Design review of a nanobody against a Secundilactobacillus pyridoxamine 5'-phosphate oxidase-like domain-containing protein

The target is a pyridoxamine 5'-phosphate oxidase-like domain-containing protein from Secundilactobacillus.

Target sequence: MQKTELTRILTAGGQVAVATLTEDATSPDVRIVIFSYMPDTHQLIFSTVSDSPKTAEITAHSTGAFTTIPAGNQDVVRAKNVTVKKVDATDEITSVYYDKYPFAKKMADNHSFYALEFTTAEVTADGETATVTF

Starting nanobody, numbered sequentially: EVQLVESGGGLVQAGGSLRLSCAASGRTSSVSAMGWFRQAPGKERTFVARIITVDPYTYYADSVKGRFTISRDNAKNTVYLQMNSLKPEDTAIYYCAAGLDFAFVDKWDYWGQGTQVTVSS

All structures and outcomes here come from computation, not experiment.

When Ile52→Ser is introduced into the starting design, the first incumbent, predicted binding declines sharply. Ile52, in CDR2, rests against target Phe103. The candidate has no reliable pose, but a small polar serine probably cannot cover that aromatic ring as isoleucine does. Ile52 stays.

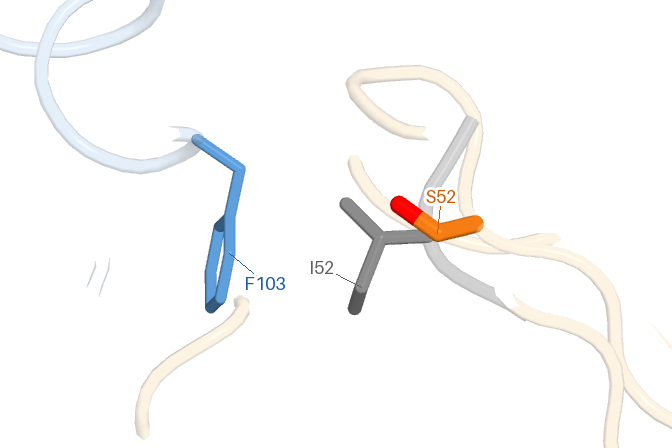
Ile52→Ser beside target Phe103, with the old side chain in gray, the new one in orange and the target in blue. Only one of the repeated predictions is pictured each time, with dashes for its possible hydrogen bonds; the text goes by what most predictions agree on, which may be fewer bonds.

Following Asp55→Gln, the complex is predicted to be less stable. Asp55, also in CDR2, touches target Phe103 and forms a salt bridge with target Lys106. This candidate cannot be placed with confidence, though losing the charge that pairs with the lysine is a plausible cost. Asp55 is retained.

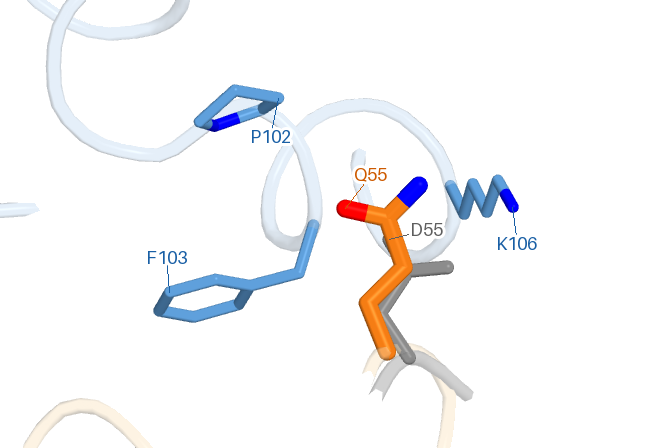
Asp55→Gln near target Pro102, Phe103 and Lys106.

Asp106→Leu is likely a large setback. In CDR3, Asp106 lies against target Ile32 and hydrogen-bonds to its backbone. No dependable pose emerges, but a leucine side chain cannot make that bond, which suggests that hydrophobic contact alone is not enough here. The incumbent stands.

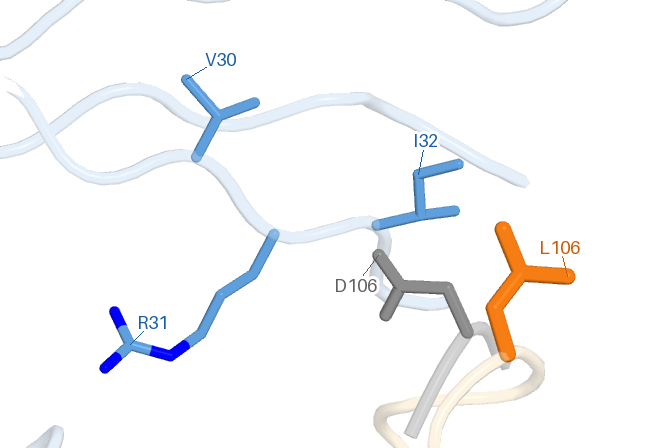
Asp106→Leu near target Val30, Arg31 and Ile32.

In a word, the prediction for Val105→Ala is worse. Val105 pairs its backbone with that of target Ile32 and sits against both that residue and target Gln15. The new pose is uncertain. Alanine could make the same backbone bond, so the loss probably reflects its smaller packing surface. Val105 stays.

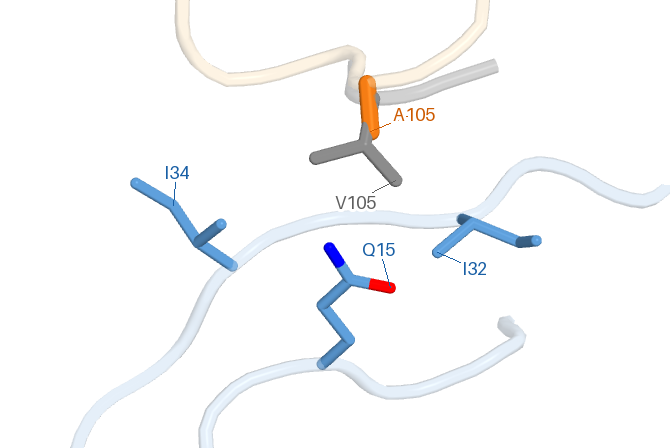
Val105→Ala among target Gln15, Ile32 and Ile34.

As a variant of the incumbent, Phe102→Tyr/Ala103→Ser is a stronger predicted binder. Tyr102 keeps the old ring's contacts with target Ile34, Phe103, Ala104, Met107 and His111, and adds a hydrogen bond to target Ser47. Ser103 preserves the backbone pairing with target Ile34 and trades contact with target Thr48 for a bond to the Ser47 backbone, while binder Asp101 settles against Thr48. The added hydroxyls seem to suit the polar edge of a largely hydrophobic site, although neither mutation can be credited alone. Both are carried forward.

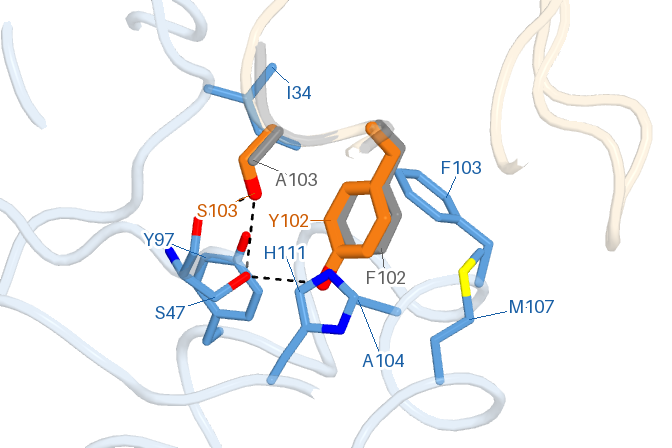
Phe102→Tyr/Ala103→Ser among target Ile34, Ser47, Phe103, Met107 and His111.

Tyr57→Phe is probably a neutral change. Tyr57, in CDR2, leans on target Pro102 and Phe103, whereas phenylalanine keeps only the latter contact. Both the hydroxyl and the proline contact therefore look dispensable. With nothing gained, the incumbent keeps Tyr57.

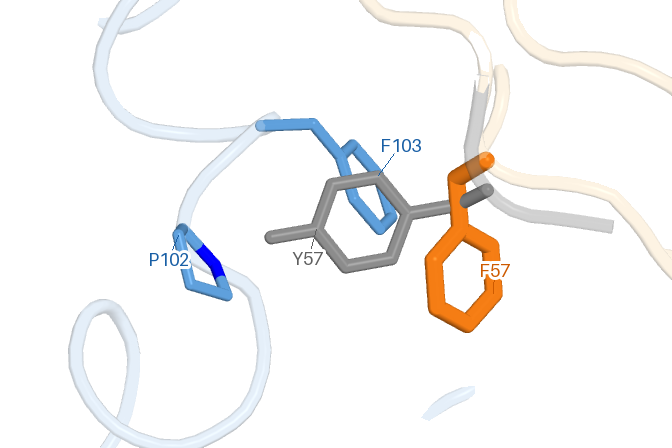
Tyr57→Phe beside target Pro102 and Phe103.

When Asp101→Tyr is introduced, modelled binding falls steeply. Asp101 fits against target Thr48 and Val49, hydrogen-bonding to the former and to the backbone of the latter. The candidate yields no trustworthy pose. A bulky ring presumably cannot reproduce the close polar contacts of a short carboxylate, and the mutation is dropped.

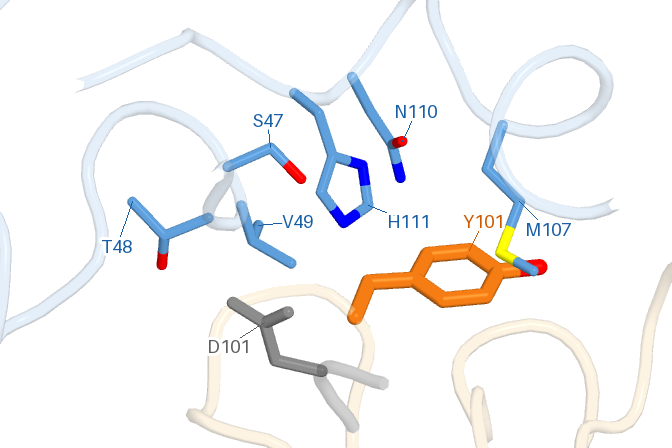
Asp101→Tyr laid onto the earlier design's pose, near target Ser47, Thr48, Val49 and His111.

Following Asp55→Thr/Val105→Ile, the computed complex is less stable. Thr55 still touches target Phe103 but loses target Lys106 and its salt bridge. Ile105 still meets target Gln15 and Ile32, but without the backbone bond to Ile32, and binder Tyr102 loses its bond to target Ser47. Either the missing charge or the extra bulk beside the paired backbones could be responsible. Neither mutation is kept.

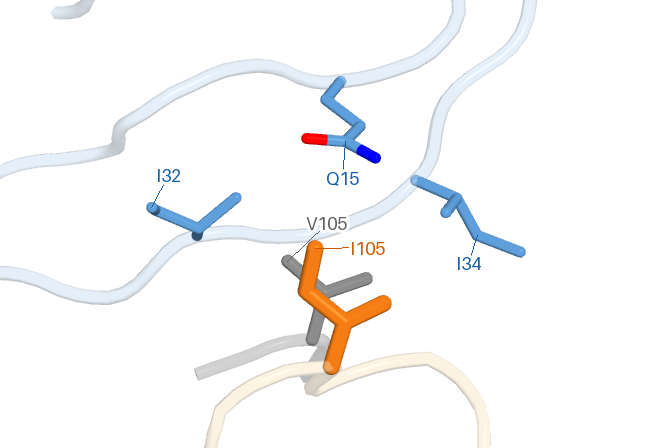
Val105→Ile among target Gln15, Ile32 and Ile34.

Ser103→Thr is likely a wash. Threonine keeps serine's bonds to the backbones of target Ile34 and Ser47, and adds packing against target Val33, Ser47 and Thr48. Meanwhile, binder Asp101 stops packing against Thr48 and binder Tyr102 loses its bond to Ser47. The gains and losses may cancel, and Ser103 remains.

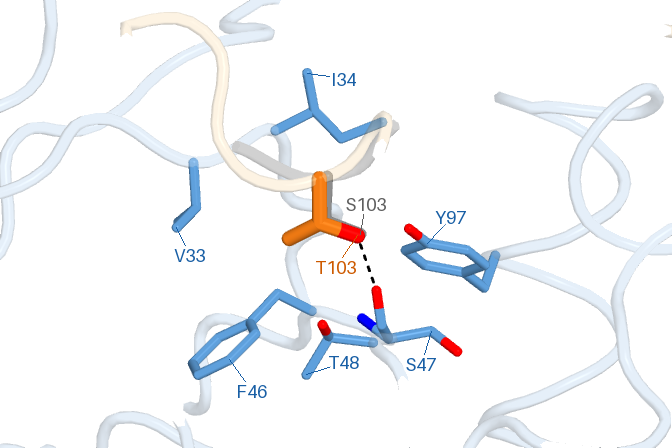
Ser103→Thr among target Val33, Ile34, Ser47 and Thr48.

Summed up in a word, the prediction for Lys107→Arg is better. Lys107 only grazes target Arg31. Arginine forms a salt bridge with target Asp29, bonds to the backbone of target Val30 and lies along target Arg31 and Lys54, while binder Asp109 gains a salt bridge to that lysine. The broad guanidinium group can serve several partners at once, which apparently outweighs both the nearby positive charge of Arg31 and the loss of the bond from binder Tyr102 to target Ser47. This candidate becomes the incumbent.

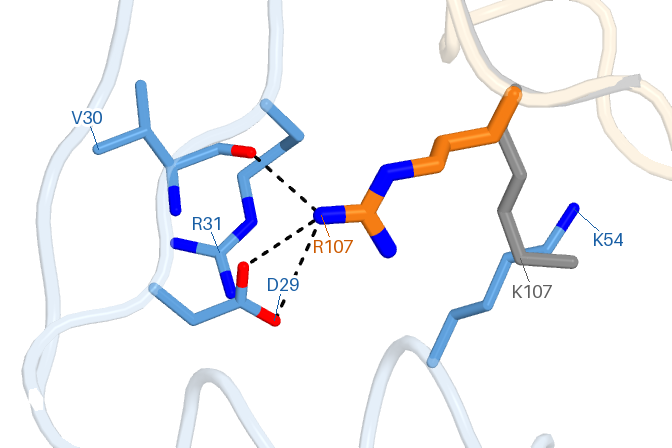
Lys107→Arg among target Asp29, Val30, Arg31 and Lys54.

As a variant of that incumbent, Asp55→His/Asp106→Ala is expected to bind far more weakly. It removes both the carboxylate that pairs with target Lys106 and the one that lies by target Arg31 and bonds to the backbone of target Ile32. The pose is unresolved and the blame cannot be divided, but the result agrees with the earlier losses at each position. Both aspartates stay.

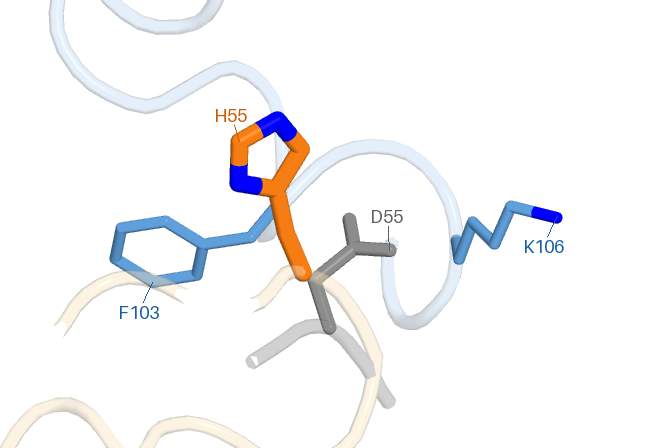
Asp55→His beside target Phe103 and Lys106.

Gly99→Ser probably makes a better binder, by prediction. Gly99, in CDR3, has no consistent contact with the target, and serine only brushes target Lys54, so the contacts do not explain the gain. Replacing a flexible glycine might steady the loop, though that is conjecture. Ser99 joins the incumbent.

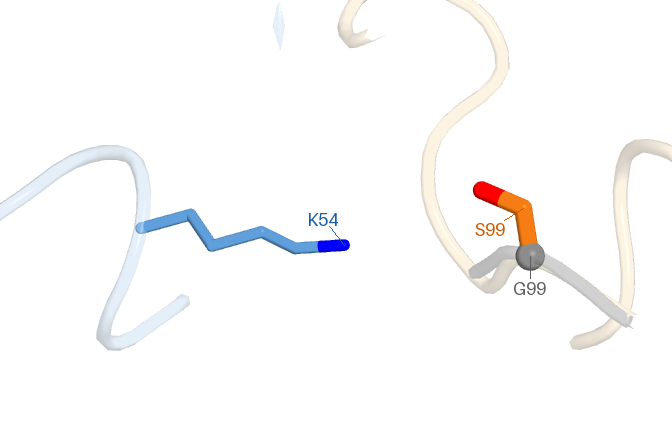
Gly99→Ser near target Lys54.

When Tyr102→Arg/Ser103→Lys is introduced, predicted binding drops sharply. Tyr102 fills the site lined by target Ile34, Phe103, Ala104, Met107 and His111, and Ser103 fits closely against the neighbouring target strands. There is no credible new pose, but two long, charged side chains would probably be costly to bury here. The pair is discarded.

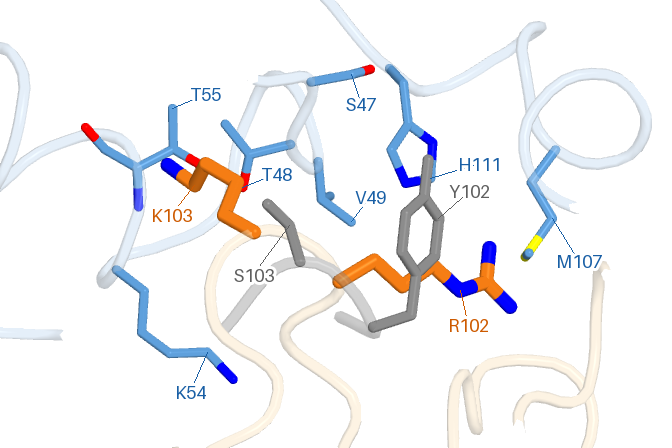
Tyr102→Arg/Ser103→Lys laid onto the earlier design's pose, near target Ser47, Thr48, Lys54, Met107 and His111.

Following Phe104→Arg, the modelled complex is much less stable. Arginine touches target Arg31, Val33 and Lys54, just as phenylalanine does, but brings a positive charge close to Lys54. Binder Arg107 also loses its bonds to target Asp29 and Val30, while binder Ser32 picks up a contact with target Met107. An uncharged ring seems much better suited to lying between two basic side chains and a valine, and Phe104 stays.

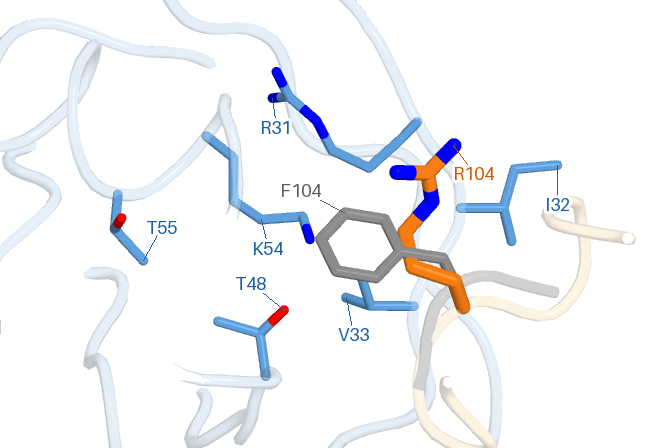
Phe104→Arg among target Arg31, Val33, Thr48 and Lys54.

Arg107→His is likely a setback. Histidine keeps only the contact with target Lys54, giving up the salt bridge to target Asp29 and the bond to the backbone of target Val30. Both it and binder Asp106 lose touch with target Arg31. Shorter and mostly neutral, histidine probably lacks the reach and charge this spot favors. Arg107 is retained.

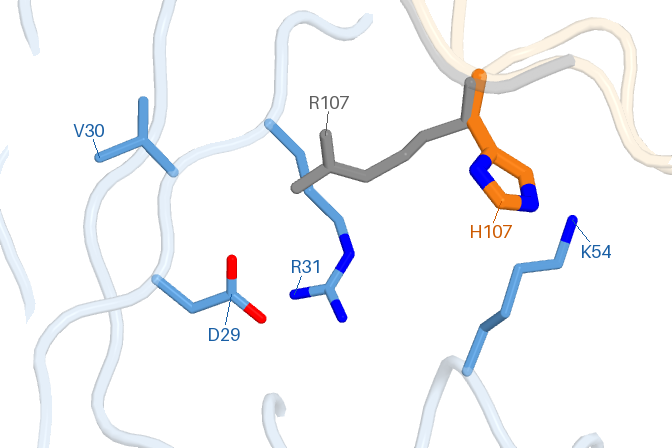
Arg107→His near target Asp29, Val30, Arg31 and Lys54.

Put briefly, the prediction for Tyr102→Trp/Arg107→Trp is far worse. Trp102 keeps target Ile34, Phe103 and Ala104 but exchanges target Met107 and His111 for target Tyr97 and Tyr101. Trp107 merely skims target Arg31 and Lys54, making none of arginine's polar bonds, and binder Asp109 loses its salt bridge. The histidine result suggests that losing Arg107 contributes, while the effect of Trp102 alone is unknown. The incumbent is unchanged.

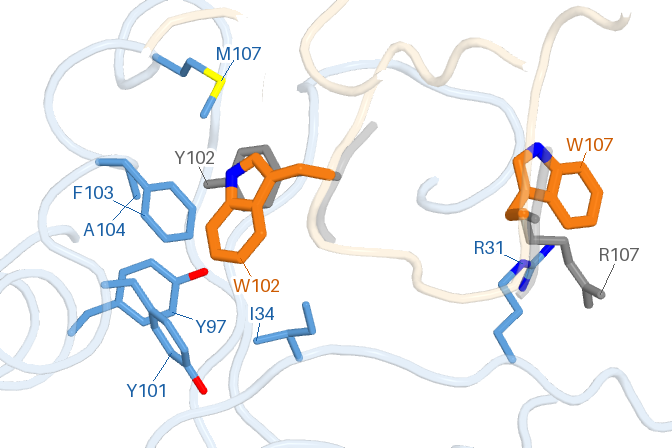
Tyr102→Trp/Arg107→Trp among target Arg31, Ile34, Tyr97, Tyr101 and Phe103.

As a variant of the incumbent, Arg50→Pro is a much weaker predicted binder. Arg50 makes only glancing contact with target Ile34, and proline has no steady contact, yet the pose shifts. Binder Ile52 leaves target Phe103, binder Val54 moves onto it from target Lys106 and Met107, and binder Ser32 meets that methionine. Proline restricts the backbone and lacks an amide hydrogen, so it may distort the strand that positions CDR2. Arg50 stays.

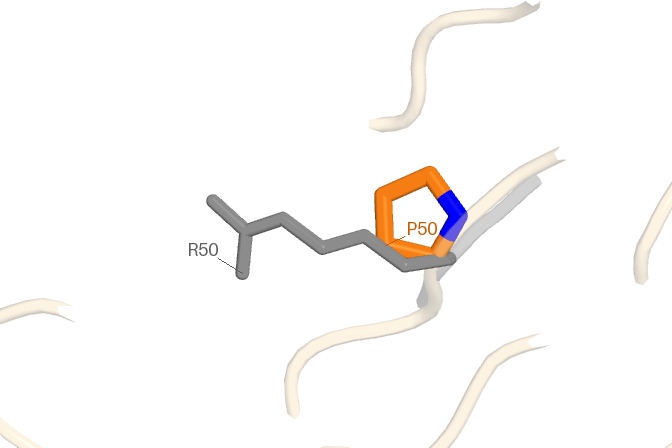
Arg50→Pro, with the old binder laid onto the new pose and no target residue close enough to draw.

The best design overall carries Gly99→Ser/Phe102→Tyr/Ala103→Ser/Lys107→Arg. It is predicted to bind far better than the starting design, with moderate confidence in the modelled interface.

Final sequence: EVQLVESGGGLVQAGGSLRLSCAASGRTSSVSAMGWFRQAPGKERTFVARIITVDPYTYYADSVKGRFTISRDNAKNTVYLQMNSLKPEDTAIYYCAASLDYSFVDRWDYWGQGTQVTVSS

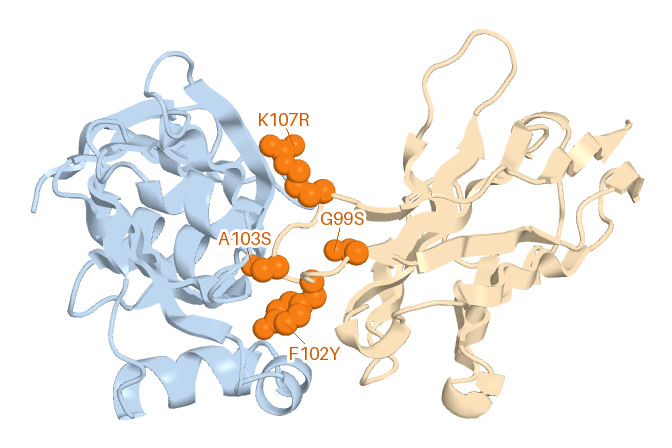
The final complex, with the target in pale blue, the binder in pale orange and the side chains that differ from the start as orange spheres.

Against this target, the predictions favor a CDR3 that pairs its backbone with target Ile32 and Ile34, using valine at binder position 105 and serine or threonine at 103. Around that pairing they favor aromatic rings on the binder: Tyr102 in the hydrophobic site by target Phe103 and Met107, and Phe104 between target Arg31 and Lys54. The tyrosine's bond to target Ser47 is absent from the final design and appears optional. The preferred polar anchors are binder Asp101 and Asp106 for hydrogen bonds to the target's strands and binder Arg107 for target Asp29. Binder Asp109 pairs with target Lys54 but is untested, and serine is preferred to glycine at 99 for reasons that remain unclear.

In CDR2, the predictions favor Ile52 and either tyrosine or phenylalanine at 57 against target Phe103, with binder Asp55 facing target Lys106. On the binder, they argue against replacing the aspartates at 55, 101 and 106, shrinking Ile52 or Val105, exchanging Arg107 for a ring, putting proline at 50, or adding positive charge at 104 or at 102 and 103 together.